Reading a Helical Protein Surface with a Nanobody

The site on the DUF4268 domain-containing protein from Peptoniphilus gorbachii posed a problem of mixed chemistry. Acidic and basic side chains lay among hydrophobic ones on its helices, beside a loop with exposed backbone, so a binder had to cover nonpolar surface without stranding polar groups. All structures and outcomes described here were computational predictions of binding, not measurements.

Target sequence: MRSVKVSMTLNKSSKEENKYAFDYLYRNKESIENNLGYKLFCNRLDDKKVSTIDVAIENINSRDKSNWEKIAKFHAEMSDAFYKEFVPRLREFQDK

Starting nanobody sequence: EVQLVESGGGLVQAGGSLRLSCVASGINFGLFTMAWYRQPPGNERDWVATINVFSGLYADSVKGRFTVSRDNAKNTLYLQMNSLEPEDTATYYCWDRRRDIWGQGTLVTVSS

Predicted complex (target, then binder):
């Protein structure tokens, strides 16, 4: 299987804090997906301190140069989207 | 100055088709995410469809009937609407996700 993936890791020092942040973002999962046009793979990882949220593009060959512009734009857009979709929600959560 | 302008709305009978256009000025869409939303009379704005660099995603209520596409050379986003139903009556808006800007809307009315 060939794929391209971007991951955000919730990795604060407190496991409890990471799970609260994850659950808050998970409540908004569908809205974020609709805004981006990608499905989110949300991994709470209850047995670990961290949680992750992934976006993966399946069936794309990253070694094929004809895909490189699209892959670069995907990475650029995901960086912007993680900042705009997640950071404001996390800041509001933390300010309490 | 950056603007998005929707057009192509109008009155159509149920079962009919329309194609909406959204033309950007002052920016180029590129391959970045654009979306269509709609606001039925007296209701909140609902998501319709999103196009990103790889594919399109659709609300369940329009899947199979609507197709989002774009022509980057014309800096234009399209929404092809087939098999229209009275429930599709709404003002349709295009949205540039990256810049968080909206067009003014184009009204679609579907009569039974």
């Amino acid at each position: 299987m060939r794929s391209v993936k971007v991951s955000m890791t919730l990795n604060k020092s407190s496991k409890e804090e990471n799970k609260y942040a994850f659950d808050y973002l998970y409540r908004n999962k569908e809205s974020i997906e609709n805004n981006l046009g990608y499905k989110l793979f949300c991994n709470r990882l209850d047995d670990k301190k961290v949680s992750t949220i992934d976006v993966a593009i399946e069936n794309i060959n990253s070694r094929d140069k004809s895909n490189w512009e699209k892959i670069a734009k995907f990475h650029a857009e995901m960086s912007d989207a993680f900042y705009k979709e997640f950071v404001p929600r996390l800041r509001e959560f933390q300010d309490k | 100055e950056v603007q998005l302008v929707e057009s192509g709305g109008g009155l159509v009978q149920a079962g009919g088709s329309l194609r909406l256009s959204c033309v950007a000025s002052g920016i180029n869409f590129g391959l970045f995410t654009m979306a269509w939303y709609r606001q039925p009379p007296g209701n909140e704005r609902d998501w319709v469809a999103t196009i990103n660099v790889f594919s399109g995603l659709y609300a369940d209520s329009v899947k199979g009937r609507f197709t989002v596409s774009r022509d980057n050379a014309k800096n234009t986003l399209y929404l092809q609407m087939n098999s229209l139903e009275p429930e599709d009556t709404a003002t349709y808006y295009c949205w540039d996700r990256r810049r968080d800007i909206w067009g003014q809307g184009t009204l679609v009315t579907v009569s039974s």

Residues were numbered sequentially along each chain, not by an antibody scheme. Each trial altered the baseline, the best design up to that point.

Trial 1 made the replacement V53→Y in CDR2, where the valine rested against target K70 and F74. Predicted affinity stood below that of the baseline. The tyrosine kept K70 but lost F74, and binder F32 lost target K73, suggesting that the ring was too bulky here.

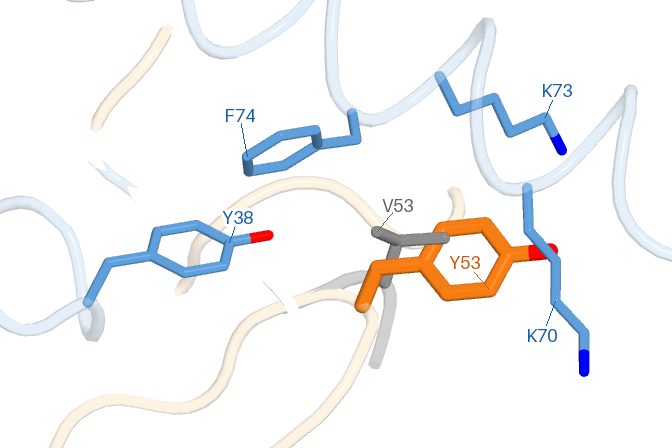
V53→Y near target K70, K73 and F74, with the old side chain gray, the new one orange and target residues blue. Each close-up shows one of several predicted models, with close polar atoms joined by dashes; the discussion ignores those that don't recur across predictions.

Trial 2 introduced T33→L in CDR1. The threonine touched target L36 and hydrogen-bonded to E77 through both backbone and side chain. Set against the baseline, the variant's predicted binding was far inferior. No reliable complex emerged, plausibly because leucine added bulk and had no hydroxyl for E77.

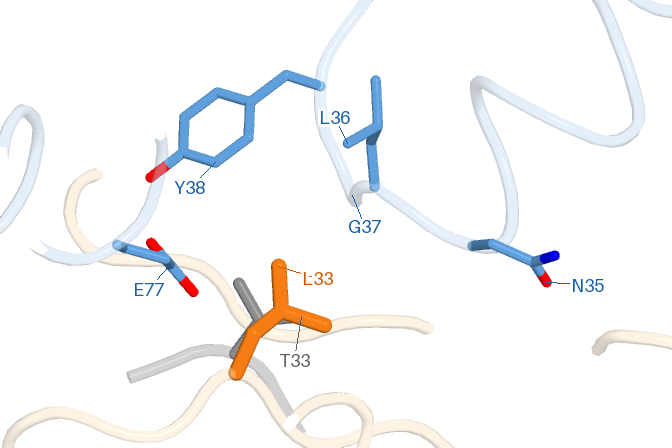
T33→L near target L36 and E77.

Trial 3 made F29→V at a CDR1 position without steady target contact. The replacement raised predicted affinity and was carried forward. The valine made no steady contact either, while target K73 switched from binder L31 to V53. These contacts did not explain the gain.

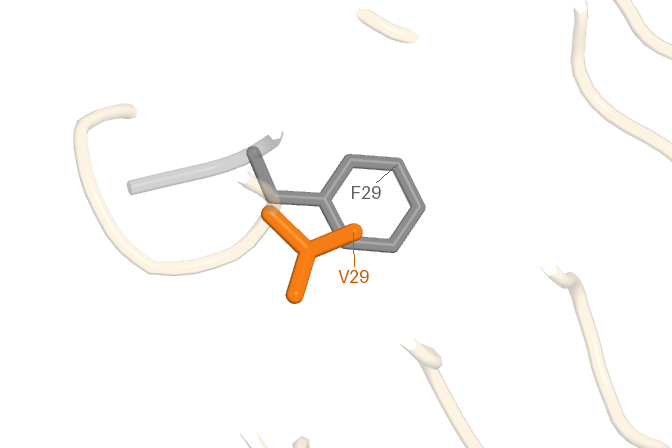
F29→V, with no target residue close enough to draw.

Trial 4 tested R97→N in CDR3, where the arginine lay against target L36 and E77 and formed salt bridges with E77 and D80. The variant was predicted to perform far worse than the baseline. It could not be placed with confidence; the short, neutral asparagine presumably could not satisfy the acidic pair.

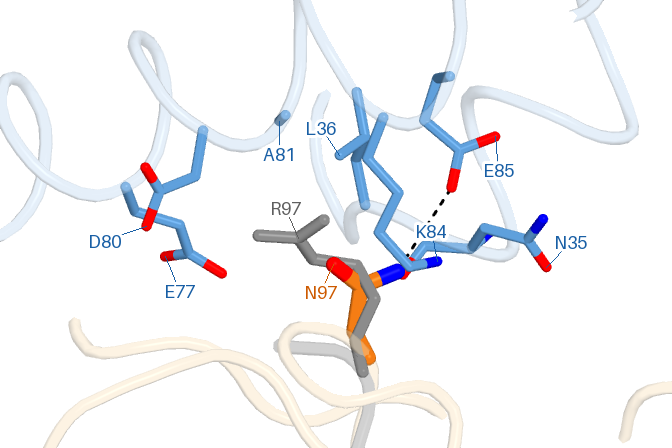
R97→N near target L36, E77 and D80.

Trial 5 introduced L57→N in CDR2, removing a leucine that covered target G37. Computed affinity fell far below the baseline's. The asparagine hydrogen-bonded to the G37 backbone, but the nanobody shifted position. A longer carbon chain may have been needed to cover the glycine.

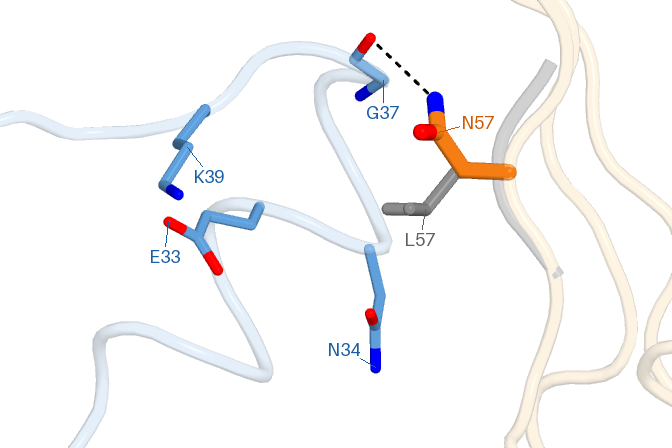
L57→N near target E33, N34 and G37.

Trial 6 combined N52→F in CDR2 with W95→Y in CDR3. The asparagine hydrogen-bonded to the target G37 backbone and touched Y38, while the tryptophan lay against target N35. Predicted binding proved far inferior to the baseline's, with no dependable pose. Either the lost hydrogen bond or the smaller ring at 95 could have been responsible.

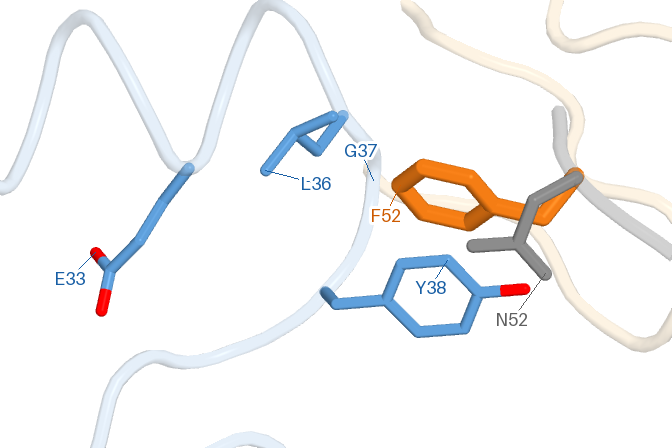
N52→F, overlaid on the baseline pose, near target L36, G37 and Y38.

Trial 7 paired F54→Y in CDR2 with R97→W. The phenylalanine nestled among target Y38, I57, I60, K70 and F74, and the arginine bridged E77 and D80. Together the replacements sharply lowered predicted affinity and left the complex poorly defined. Removing the charge could have sufficed, so the cost of a hydroxyl in the largely hydrophobic pocket remained unknown.

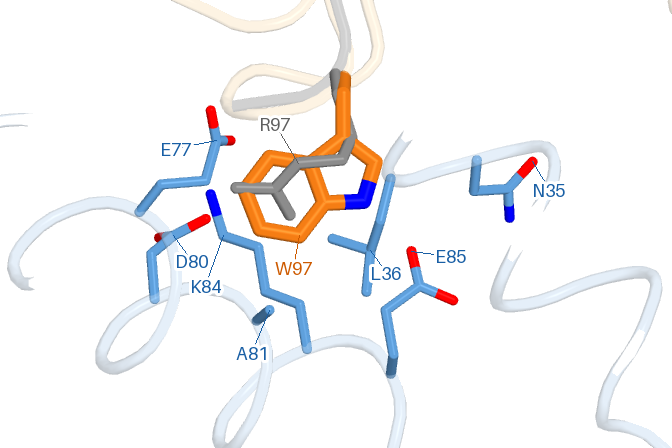
R97→W, overlaid on the baseline pose, near target E77, D80 and K84.

Trial 8 made R97→N and R98→Y in CDR3, where R97 held the acidic pair and the R98 backbone hydrogen-bonded to target K84. In the model, the variant fared far worse than the baseline and found no convincing placement. Since R97→N alone had done likewise, little was learned about position 98.

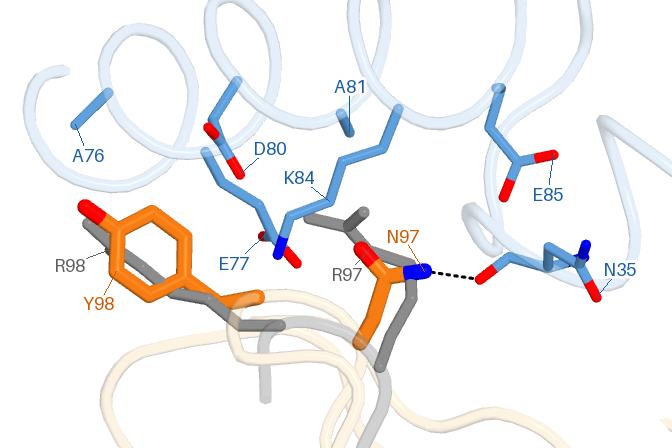
R97→N and R98→Y near target E77, D80 and K84.

Trial 9 combined N52→K and L57→R, replacing two residues that met target G37, one by a backbone hydrogen bond and one by nonpolar contact. Expected affinity stood far below the baseline's, and the pose was uncertain. Lysine may have been too long to preserve the hydrogen bond, but the two effects could not be separated.

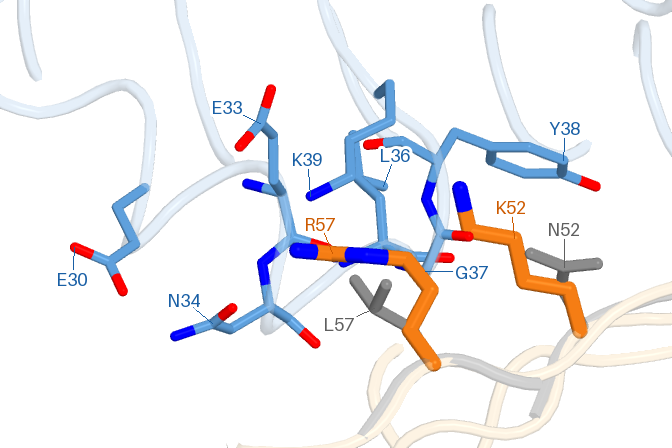
N52→K and L57→R, overlaid on the baseline pose, near target E33, G37 and Y38.

Trial 10 tested R97→V, again at the arginine that spanned target L36, E77 and D80. Modelled binding was far inferior to the baseline's, without a credible pose. Valine offered nonpolar surface for L36 but apparently lacked the reach and charge that the carboxylates required.

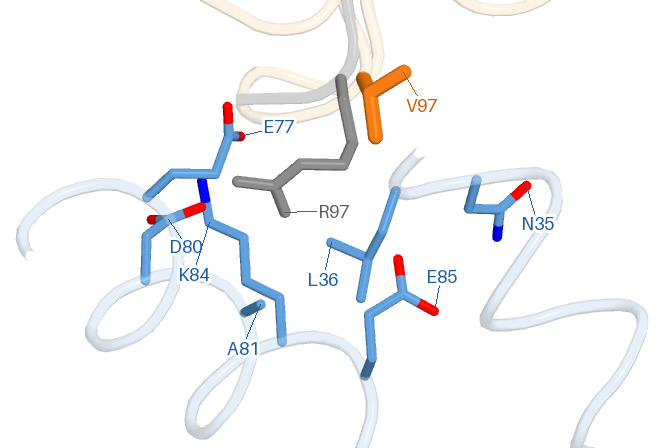
R97→V, overlaid on the baseline pose, near target L36, E77 and D80.

Trial 11 introduced F32→W in CDR1, where the phenylalanine lay across target K73, A76 and E77. The replacement increased predicted affinity and joined F29→V in the baseline. Tryptophan kept the same partners, while K73 returned from binder V53 to L31. The broader ring probably covered this stretch of helix more fully.

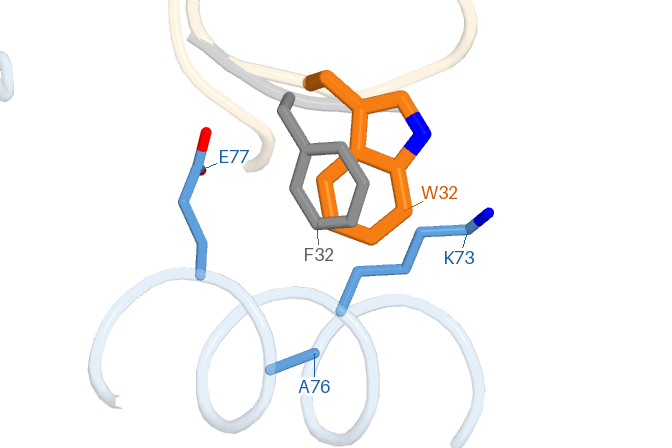
F32→W near target K73, A76 and E77.

Trial 12 made N28→L at a CDR1 position that had no lasting contact with the target. The variant was predicted to perform worse than the baseline. The leucine likewise stayed clear of the target, so the contacts offered no explanation.

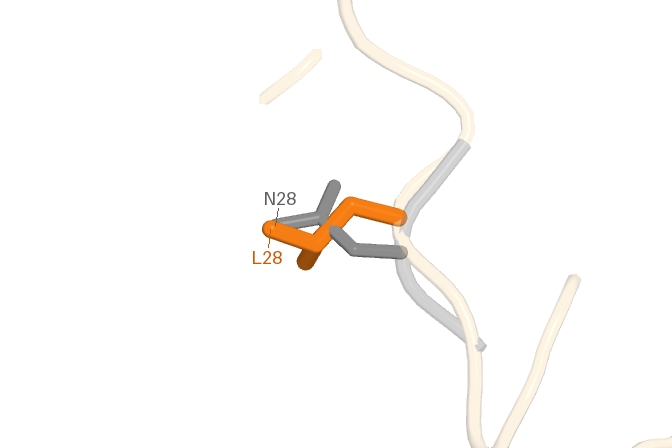
N28→L, with no target residue within drawing range.

Trial 13 paired S55→Q in CDR2 with R97→Y. The serine only grazed target G37, whereas the arginine touched L36, E77 and A81 and bridged E77 and D80. Predicted affinity came out below the baseline's. Q55 hydrogen-bonded to the G37 backbone, and Y97 touched target N35, L36, A81 and K84, with hydrogen bonds to E85 and, through backbone, K84. These additions apparently did not repay the lost salt bridges and the lost contact between binder V53 and target F74.

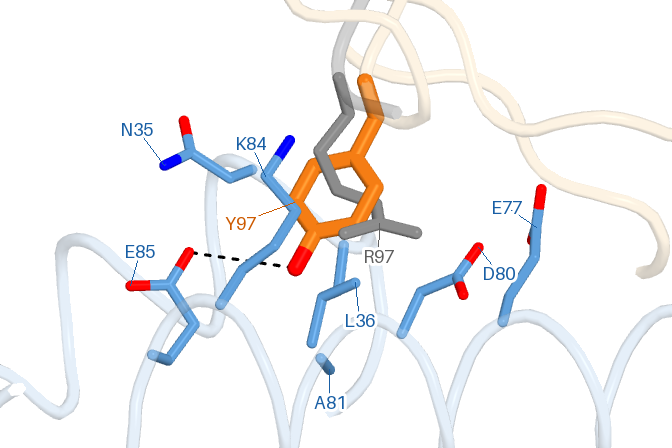
R97→Y near target N35, L36, A81, K84 and E85.

Trial 14 combined N28→L, away from the interface, with L31→D in CDR1, where the leucine leaned on target K73. Computed binding was inferior to the baseline's. D31 formed a salt bridge with K73, but binder R97 lost its bridge to target E77. Because N28→L was unfavorable alone, the aspartate could not be singled out.

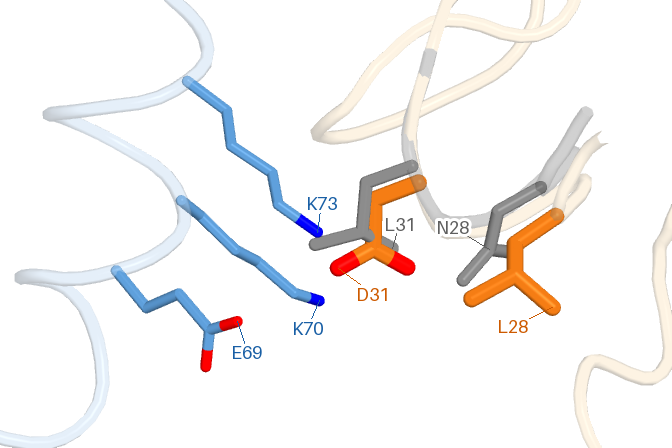
L31→D and N28→L, with target E69, K70 and K73.

Trial 15 tested R97→Y by itself, removing the arginine's bridges to target E77 and D80. This greatly lowered predicted affinity and left no trustworthy pose. The milder loss in trial 13 suggested that Q55 had partly compensated, perhaps through its hydrogen bond.

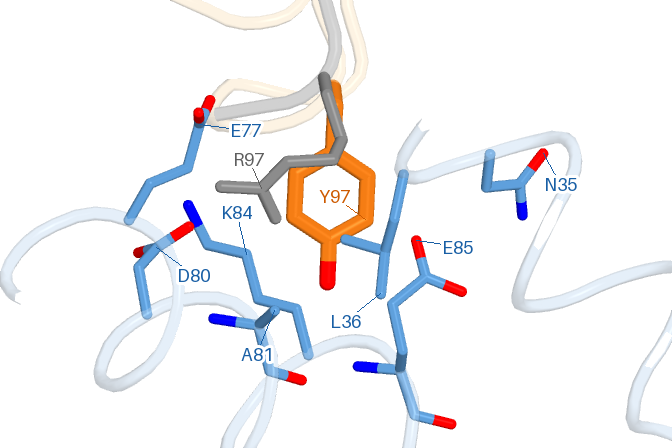
R97→Y, overlaid on the baseline pose, near target E77, D80 and K84.

Trial 16 combined L57→W and W95→D, whose original side chains rested on target G37 and N35, respectively. The variant was predicted to perform far worse than the baseline and could not be positioned reliably. Crowding at G37 or loss of the ring over N35 might each have explained this.

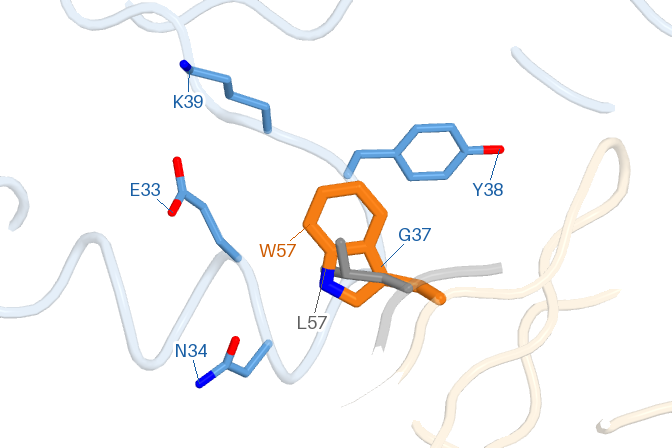
L57→W near target E33, N34, G37 and Y38.

Trial 17 paired N28→L, outside the interface, with L57→K, at the leucine over target G37. Predicted affinity stood above the baseline's, and both replacements were kept. L28 still made no steady contact, whereas K57 retained G37, reached target E33 and hydrogen-bonded to N34. As N28→L alone had been unfavorable, lysine was the likely source of the gain, its carbon chain covering the glycine and its amine adding a polar contact.

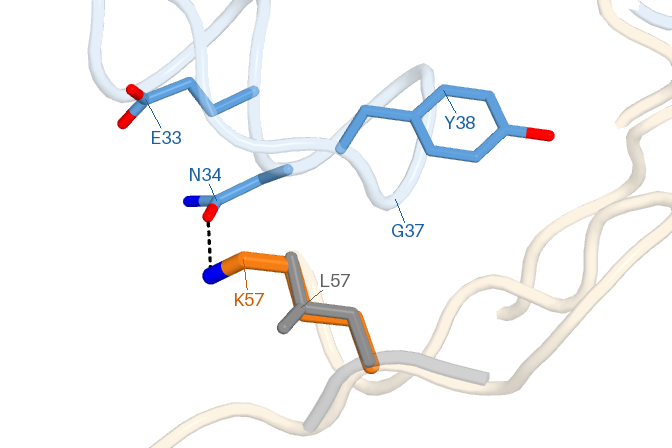
L57→K near target E33, N34 and G37.

The best design overall carried N28→L, F29→V, F32→W and L57→K. It had a confidently modelled interface and was predicted to bind far better than the starting nanobody.

Final sequence: EVQLVESGGGLVQAGGSLRLSCVASGILVGLWTMAWYRQPPGNERDWVATINVFSGKYADSVKGRFTVSRDNAKNTLYLQMNSLEPEDTATYYCWDRRRDIWGQGTLVTVSS

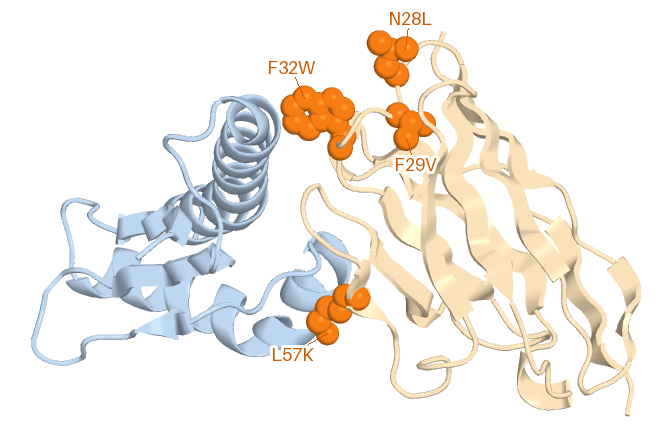
The final complex, with the target pale blue, the binder pale orange and side chains that differ from the start as orange spheres.

The predictions favored a binder with arginine at 97, facing target E77 and D80, and a small hydrogen-bonding threonine at 33, also facing E77. They preferred a broad aromatic at 32 over the target helix, compact valine at 53 beside target F74, and a long, slender lysine at 57 across target G37. Away from the interface, valine was preferred to phenylalanine at 29.

Other binder contacts persisted without being tested singly: F54 in the hydrophobic pocket, N52 on the target loop backbone, W95 on target N35, and the R98 backbone on target K84. Framework Y37 and W47, with T50, supplied hydrogen bonds to target N34 and N35 and were never varied. The predictions argued against neutral residues at 97, leucine at 33, a bulky ring at 53 and a short amide at 57, and they did not reward new polar contacts that came at the expense of existing ones.